# Nanobody mutations against a Haloplanus DUF4352 domain-containing protein

The nanobody covers a surface of the Haloplanus DUF4352 domain-containing protein made mostly of loops rich in serine and threonine, with an exposed leucine and a lysine on an adjoining strand.

Target sequence: MERRRLLTACGTAFAGLLAGCGGGGGDATAEPTAKATATETATATATATEAPTATDTATATATPGPDGPTHEVGESFTVGAEGSQIGYRITNLFRTPRIGGQANYATADGSFLIVVLELSNPQDDSISFPNNRFIAWNETQIRYLDDEASPMVADDDRIDVQSIATTTVLSDSSKSGSVVFDLDLDQSYWLRIEPTGDGGETHYVRVGPLSDVEELEGSITG

Starting nanobody: DVQLVESGGGLVQAGGSLRLSCAASGFTFSDYNMYWGRQAPGKGREWVSDIDAYHGRTYYASSVKGRFTISRDNAKNTLYLQMNNLKPEDTALYYCVKLVPGGPPRFSEVWGQGTQVTVSS

Predicted structure:
Amino acid sequence: MERRRLLTACGTAFAGLLAGCGGGGGDATAEPTAKATATETATATATATEAPTATDTATATATPGPDGPTHEVGESFTVGAEGSQIGYRITNLFRTPRIGGQANYATADGSFLIVVLELSNPQDDSISFPNNRFIAWNETQIRYLDDEASPMVADDDRIDVQSIATTTVLSDSSKSGSVVFDLDLDQSYWLRIEPTGDGGETHYVRVGPLSDVEELEGSITG
Amino acid sequence: DVQLVESGGGLVQAGGSLRLSCAASGFTFSDYNMYWGRQAPGKGREWVSDIDAYHGRTYYASSVKGRFTISRDNAKNTLYLQMNNLKPEDTALYYCVKLVPGGPPRFSEVWGQGTQVTVSS
């Protein structure tokens, strides 16, 4: 019984039903944060327009590079306006074609990017990791975290941090962990980190060419 | 009428051990992530550890990792914190914490009344 994978106890469903949701919870494949990401305001904001004849949405996807502050791996920064701030520090990036243990693993369609980070909550209430505001991005792609692969870091002995994708950080606390993306090995990416509340800027951390990211060694089998 | 009642605190010498308990009522305990927090004299509240409901995965503040172990017994609606190799800086009022269901990604917190741990040198 995979309460975590499909449980309403994750994200909105967790809040919208007594924990355990929908008579027992949501599935990461069925109604997970992916449904929440469908309401992500990024598409609703249909971003700034450049207005070609084709549409008013002005090729938001054709907008060149980052339109906000950029940061290096290891740099601490805060996203969001007063009252909704979240602190981030990306500490490591890794790639691997597979994640998990011998008996229970996932294989990427492209390559997994493992993002190791510290999430800090300076607010006076708790916050869950904002899955739909933490995006792998480039001029042609928007990718959300892989909600099936992300928790499998716990079963992978090459990775000594826990998943942060489904966890909550108490007021005035921080927590370290990881999230996982399934990305195209022949592409370059940014991490695009959006505010969760009203106001604030989108921040970026460069990943660069995915093939240049350090590959985890060890338990790789074909 | 959520209630969180901590117990098991006391006076202990440095290097000693204590086991804290939190008896929970007024909600379906097994469906909720549970947290330990603490407040040292004259300081703000600080997160110590948490355990998720689904996979039972555990998380620890760096200051206690390797010394403290969080666990839960869902049949008894009880959260535990085993504290080993205690240090004077662990002296604090220890709290059990639960989140209020609400509008993600933000949640209000319910804190119990706390149990005092005092570590003498």
């Amino acid at each position: 019984m995979e309460r975590r994978r499909l449980l309403t106890a994750c994200g909105t469903a967790f809040a919208g039903l007594l924990a355990g949701c929908g008579g027992g919870g949501g599935d990461a494949t069925a109604e997970p944060t992916a449904k929440a990401t469908a309401t992500e305001t990024a598409t609703a904001t249909a971003t700034a327009t450049e207005a070609p004849t084709a549409t008013d949405t002005a090729t938001a996807t054709a907008t060149p590079g980052p339109d906000g502050p950029t940061h290096e791996v290891g740099e601490s920064f805060t996203v969001g306006a007063e009252g909704s701030q979240i602190g981030y520090r990306i500490t490591n990036l890794f790639r691997t074609p597979r994640i998990g243990g011998q008996a229970n693993y996932a294989t990427a369609d492209g390559s997994f990017l493992i993002v190791v980070l510290e999430l800090s909550n300076p607010q006076d209430d708790s916050i869950s990791f904002p899955n739909n505001r933490f995006i792998a991005w480039n001029e042609t792609q928007i990718r959300y975290l892989d909600d099936e692969a992300s928790p499998m870091v716990a079963d992978d002995d090459r990775i000594d941090v826990q998943s942060i994708a489904t966890t909550t950080v108490l007021s005035d606390s921080s927590k370290s962990g990881s999230v996982v993306f399934d990305l195209d090995l022949d592409q370059s990416y940014w991490l695009r980190i959006e505010p969760t509340g009203d106001g604030g800027e989108t921040h970026y951390v460069r990943v660069g060419p995915l093939s240049d990211v350090e590959e985890l060694e060890g338990s790789i089998t074909g | 009428d959520v209630q969180l009642v901590e117990s098991g605190g006391g006076l202990v010498q440095a290097g000693g051990s204590l086991r804290l308990s939190c008896a929970a009522s007024g909600f379906t305990f097994s469906d909720y992530n549970m947290y330990w927090g603490r407040q040292a004299p004259g300081k703000g509240r600080e997160w110590v550890s948490d355990i998720d409901a689904y996979h039972g995965r555990t998380y620890y503040a760096s200051s206690v990792k390797g010394r403290f172990t969080i666990s839960r017994d869902n049949a008894k609606n009880t959260l535990y914190l085993q504290m080993n190799n205690l240090k004077p800086e662990d002296t604090a009022l220890y709290y059990c914490v639960k989140l209020v269901p609400g509008g993600p990604p933000r949640f209000s917190e319910v804190w119990g009344q706390g149990t005092q741990v005092t570590v003498s040198s």

All structures and binding effects here are computational predictions, not experimental measurements. Numbering runs sequentially along each chain rather than by an antibody scheme, and residues are the binder's unless marked as the target's.

## Trial 1: Tyr35→Met and Glu109→Tyr

The Tyr35→Met, Glu109→Tyr variant is predicted to bind far less tightly than the starting design, which remains the running best. Tyr35 in CDR1 rests on target Leu170, while Glu109 in CDR3 hydrogen-bonds to target Ser126 and Ser171. The variant has no reliable placement, and the two mutations' effects cannot be separated.

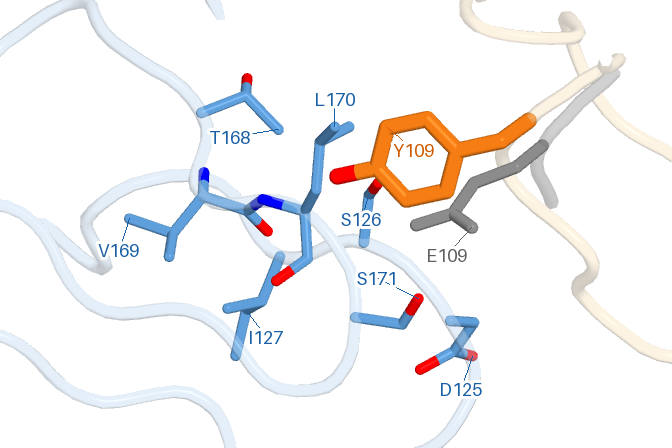
Glu109→Tyr overlaid on the earlier pose, with the old side chain gray, the new one orange, and target residues including Ser126 and Ser171 blue. Throughout, dashed lines are the polar contacts of just the one model drawn; some don't hold up in repeat predictions, and the text doesn't count them.

## Trial 2: Pro105→Val

Built into the running best, Pro105→Val tightens predicted binding and is carried forward. This CDR3 position keeps its backbone hydrogen bond with target Ser128 and its contact with target Thr196, but trades target Ile127 for Pro130. As the pose shifts, Phe107 reaches target Thr168, and Arg106 loses its packing against target Asp125 while keeping their salt bridge. Valine may let the loop settle better while remaining nonpolar.

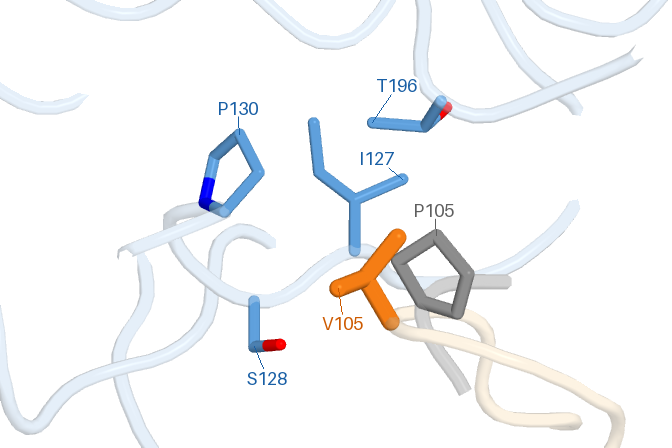
Pro105→Val beside target Ile127, Ser128, Pro130 and Thr196.

## Trial 3: Arg106→Ser

After Arg106→Ser, computed affinity is much lower. In the running best, this CDR3 arginine forms a salt bridge with target Asp125, lies against target Gln123 and hydrogen-bonds to the backbone of target Gly83. Serine, short and neutral, probably cannot replace these interactions, and the variant's position is uncertain.

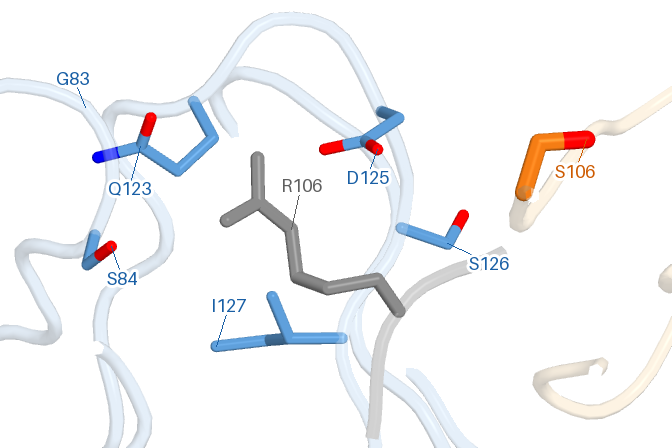
Arg106→Ser overlaid on the earlier pose, near target Gly83, Gln123 and Asp125.

## Trial 4: His55→Asp and Arg57→Ile

With His55→Asp and Arg57→Ile in CDR2, the binder is predicted to far outperform the running best, and both mutations are kept. Position 55 has no persistent contact before or after, while position 57 leaves target Thr166 and just grazes target Gln162. In the shifted pose, framework Lys65 hydrogen-bonds to the backbone of target Asp160, and Glu109 meets target Leu170. The gain may come from this repositioning, since the mutated residues' own contacts explain little.

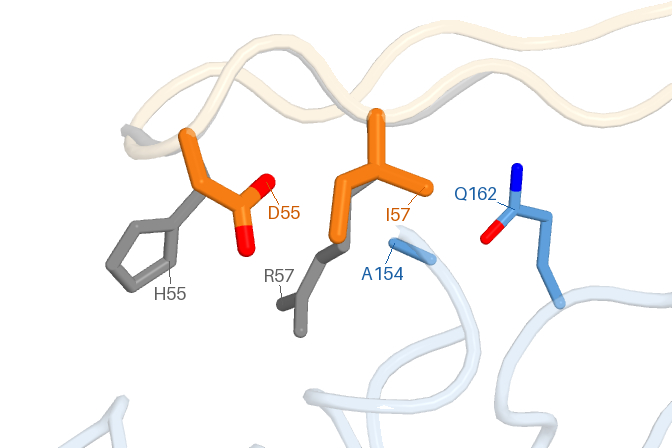
Arg57→Ile and His55→Asp with target Ala154 and Gln162, the old binder overlaid on the new pose.

## Trial 5: Leu99→His and Val100→Asn

The modeled complex suggests that Leu99→His with Val100→Asn greatly loosens binding. In CDR3, Leu99 sits against target Ser126 and Thr168, whereas Val100 makes no lasting contact. The variant finds no convincing pose. Lost leucine packing is a plausible cause, though Asn100 could also disturb the loop.

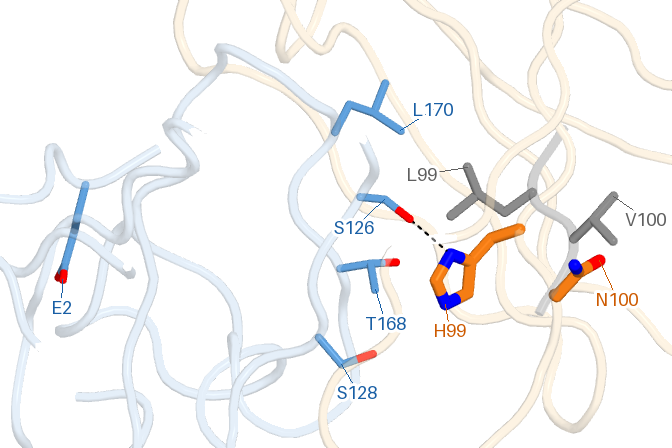
Leu99→His and Val100→Asn near target Ser126, Thr168 and Leu170.

## Trial 6: Arg106→Tyr

The Arg106→Tyr variant is expected to bind much less tightly than the running best. Tyrosine leans on target Asp125 in a shifted pose, without the salt bridge or arginine's hydrogen bonds to target Gly83 and Gln123. Taken with the serine result, this suggests that bulk cannot substitute for arginine's charge and hydrogen-bond donors.

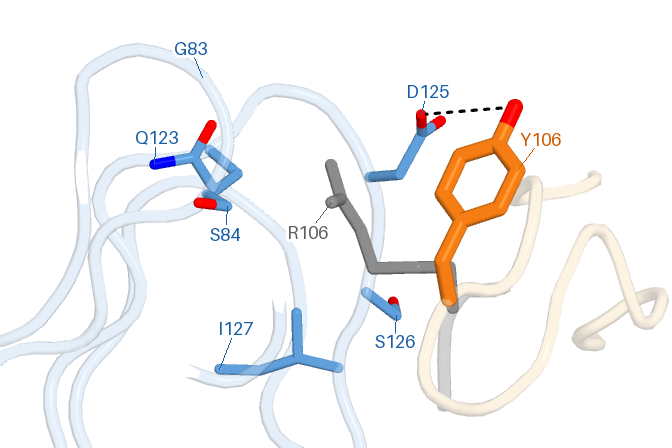
Arg106→Tyr beside target Gly83, Gln123 and Asp125.

## Trial 7: Leu99→Pro

Introduced into the running best, Leu99→Pro sharply loosens predicted binding. No dependable pose emerges. Proline lacks leucine's reach toward target Ser126 and Thr168 and restricts the backbone, so both packing and loop shape may suffer.

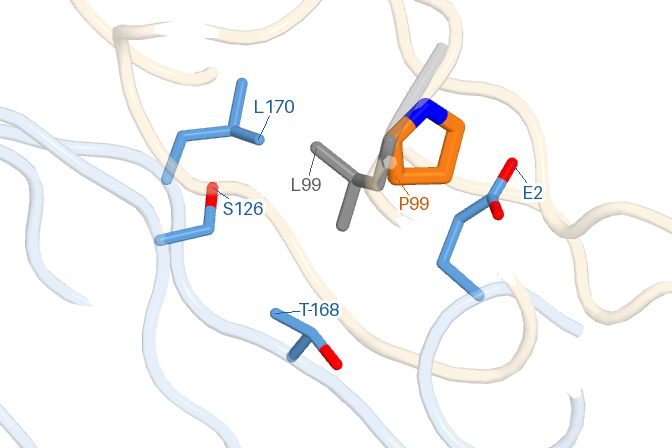
Leu99→Pro overlaid on the earlier pose, near target Ser126, Thr168 and Leu170.

## Trial 8: Asp31→Ile

After Asp31→Ile, modeled affinity is much lower. Asp31 in CDR1 has no stable target partner, and isoleucine only brushes target Thr29. The pose shifts, removing the hydrogen bonds from Tyr59 to target Thr166 and from Arg106 to target Gln123, so the cost may be indirect.

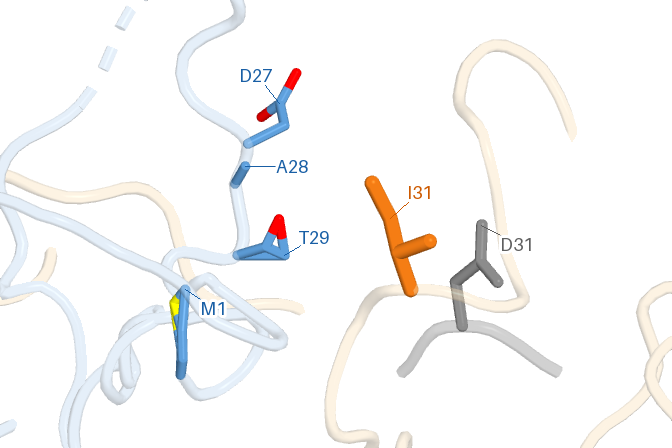
Asp31→Ile near target Asp27, Ala28 and Thr29.

## Trial 9: Leu99→Asn

With Leu99→Asn in place, the binder falls far below the running best in predicted binding and cannot be placed reliably. Asparagine is close to leucine in size but polar. Alongside histidine and proline, it suggests that the patch at target Ser126 and Thr168 prefers a nonpolar side chain with leucine's reach.

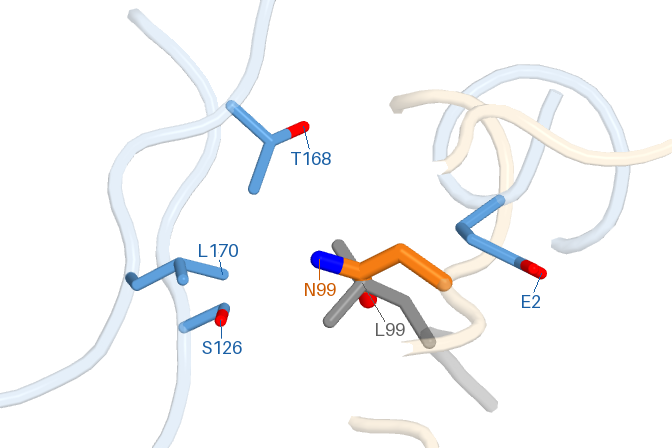
Leu99→Asn overlaid on the earlier pose, near target Ser126, Thr168 and Leu170.

## Trial 10: Asp31→Thr and Phe107→Arg

Modeling suggests that Asp31→Thr with Phe107→Arg greatly weakens binding. Position 107 in CDR3 keeps its backbone pairing with target Ser126, but aromatic packing against target Ser126 and Thr168 gives way to hydrogen bonds. Thr31 scarcely reaches target Ala28. In the shifted pose, Asp52 gains a salt bridge to target Lys35, while Tyr59 loses its bond to target Thr166. The new polar contacts apparently do not compensate, and either mutation could be responsible.

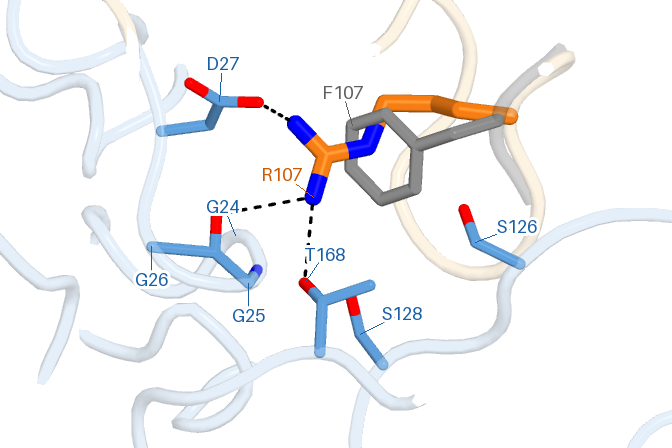
Phe107→Arg near target Ser126 and Thr168, the old binder overlaid on the new pose.

## Trial 11: Tyr32→Gln and Ala53→Asp

The Tyr32→Gln, Ala53→Asp variant is predicted to bind less tightly than the running best. Position 32 in CDR1 loses a faint contact with target Met1, and position 53 in CDR2 has no consistent partner in either form. The pose shifts and Arg106 loses its hydrogen bond to target Gln123, but these small changes do not clearly explain the decline.

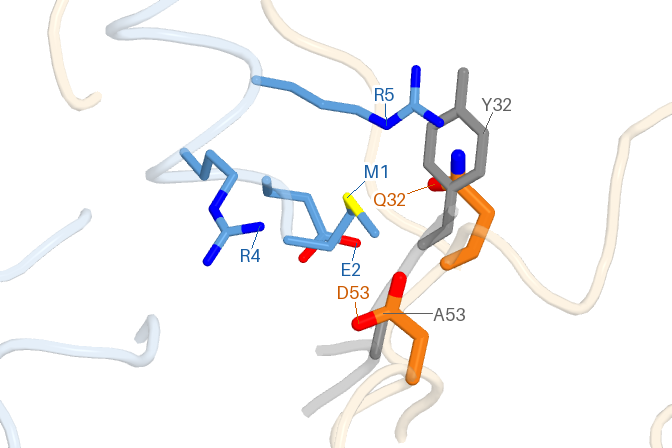
Tyr32→Gln and Ala53→Asp with target Met1, Glu2, Arg4 and Arg5.

## Trial 12: Ala53→Arg and Arg106→Phe

Engineered into the running best, Ala53→Arg and Arg106→Phe severely loosen computed binding and leave the pose unresolved. Ala53 has no regular contact to lose, whereas phenylalanine cannot reproduce the Arg106 salt bridge to target Asp125. This fits the earlier replacements at 106, although Arg53 may contribute.

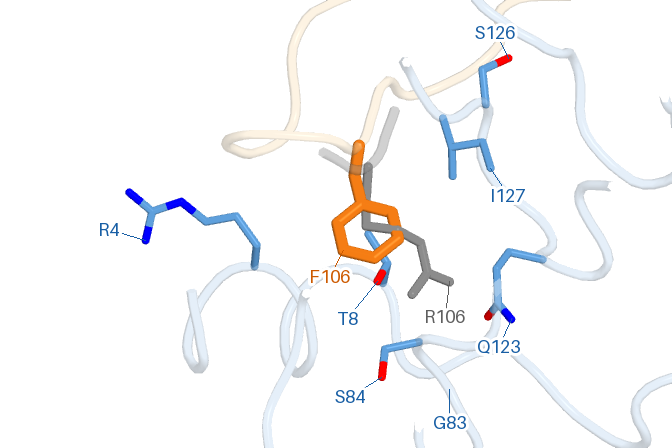
Arg106→Phe near target Gly83, Ser84 and Gln123.

## Trial 13: Asp52→Met and Phe107→His

After Asp52→Met and Phe107→His, predicted affinity is far lower, and the binder adopts a different pose. Position 52 in CDR2 loses its light touch on target Thr166. His107 keeps the backbone bond with target Ser126 and hydrogen-bonds to target Ser128, but lacks phenylalanine's packing. A nonpolar ring may matter here, though neither mutation is tested alone.

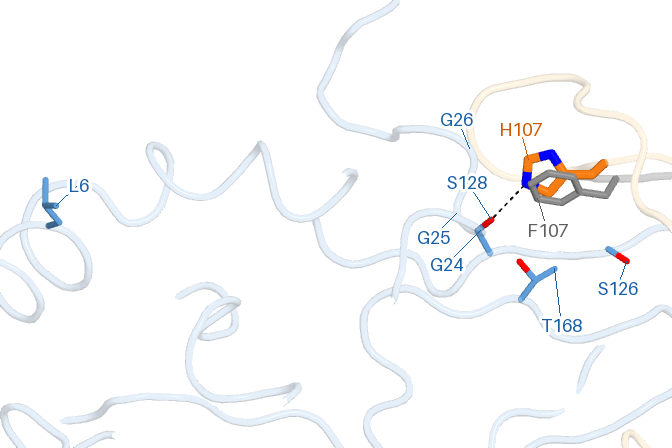
Phe107→His near target Ser126, Ser128 and Thr168.

## Trial 14: Asp52→Asn

With Asp52→Asn in place, the binder is predicted to outperform the running best and takes its place. Where aspartate hardly touches target Thr166, asparagine hydrogen-bonds to its backbone. The likely reason is that an amide can donate a hydrogen bond, which a carboxylate cannot.

The pose shifts, bringing Tyr35 against target Thr168, Ile57 against target Ala154 and Leu99 against target Glu31. Arg106 gives up its hydrogen bond to target Gln123, and Glu109 its packing against target Leu170 and Ser171, so those contacts appear dispensable.

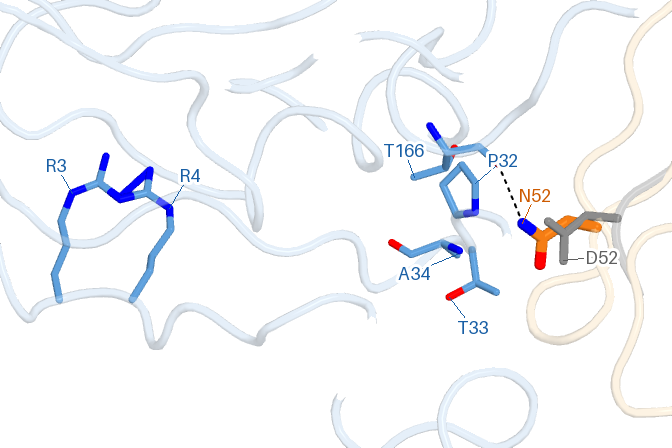
Asp52→Asn near target Pro32, Thr33 and Thr166.

## Trial 15: Arg106→Phe and Phe107→Val

Modeling suggests that Arg106→Phe with Phe107→Val greatly loosens binding, with no trustworthy pose. The pair removes both the charge facing target Asp125 and the ring lying against target Ala30, Glu31, Pro32, Ser126 and Thr168. Either loss could account for the result.

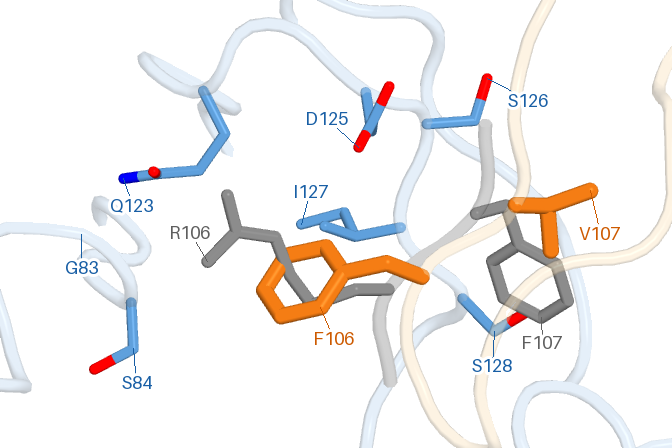
Arg106→Phe and Phe107→Val near target Gln123, Asp125 and Ser126.

## Trial 16: Tyr59→Asn and Val105→Ser

The Tyr59→Asn, Val105→Ser variant is expected to bind less tightly than the running best. Tyr59 in CDR2 normally covers target Gln162, Thr167 and Lys175 and hydrogen-bonds to target Ser163 and Thr166, while Val105 rests on target Pro130 and Thr196. The variant docks differently, with Asn59 at target Arg192 and Glu194, and Ser105 at target Arg143, Tyr144 and Asp182. The smaller polar pair seems unable to hold the original site.

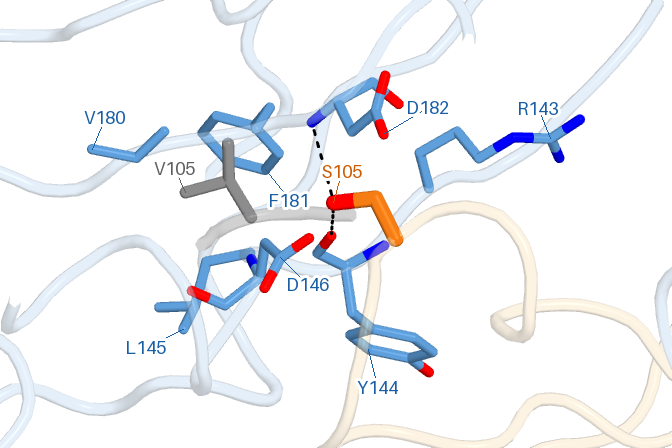
Val105→Ser near target Arg143, Tyr144 and Asp182, the old binder overlaid on the new pose.

## Trial 17: Asp31→Arg

Placed in the running best, Asp31→Arg loosens predicted binding. Aspartate has no firm contact, and arginine only skims target Asp27 and Ala30, while a shift brings Phe107 against target Ser128. These contacts do not explain the loss.

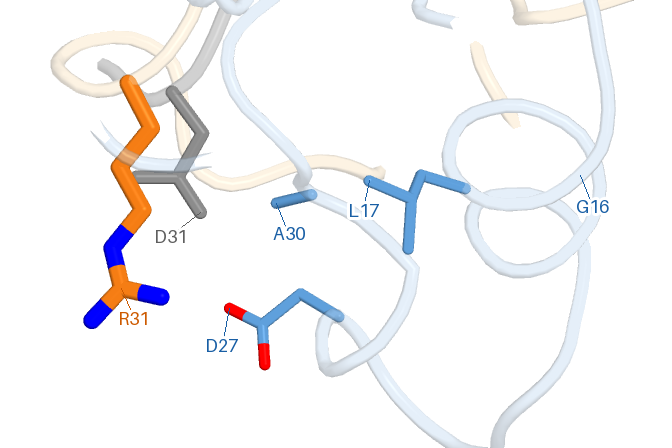
Asp31→Arg near target Asp27 and Ala30.

## The overall best design

The best design comes from trial 14 and carries Asp52→Asn, His55→Asp, Arg57→Ile and Pro105→Val. Its predicted binding is far better than the starting design's, and its interface is modeled with confidence.

Final nanobody: DVQLVESGGGLVQAGGSLRLSCAASGFTFSDYNMYWGRQAPGKGREWVSDINAYDGITYYASSVKGRFTISRDNAKNTLYLQMNNLKPEDTALYYCVKLVPGGPVRFSEVWGQGTQVTVSS

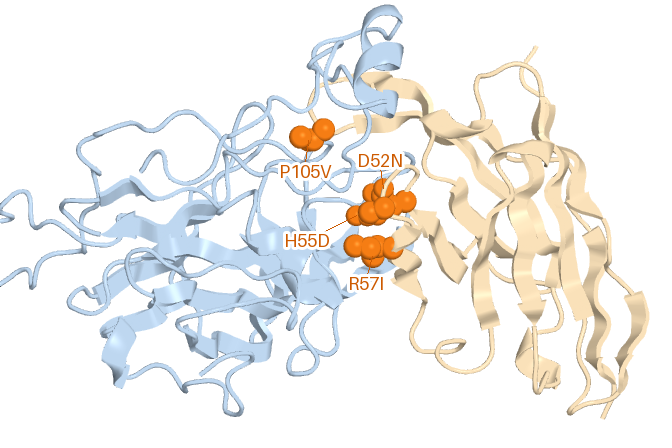
The final complex, with the target pale blue, the binder pale orange and the side chains that differ from the start as orange spheres.

## What this target wants from a binder

The predictions favor a CDR3 that pairs its backbone with target Ser126 and Ser128. The clearest side-chain preferences are arginine at 106, facing target Asp125, and leucine at 99, against target Ser126 and Thr168. Valine is preferred to proline at 105. A nonpolar ring at 107 and a hydrogen-bonding glutamate at 109 also look useful, though that evidence comes from paired mutations.

In CDR2, the predictions favor an amide at 52 for the backbone of target Thr166, Asp55 and Ile57 together, and probably tyrosine at 59. Tyr35 and Trp47 cover target Leu170, and Asp50 pairs with target Lys175, although none is tested alone.

The predictions disfavor neutral replacements at 106, polar residues or proline at 99, and replacing Asp31, even though it has no steady partner on the target.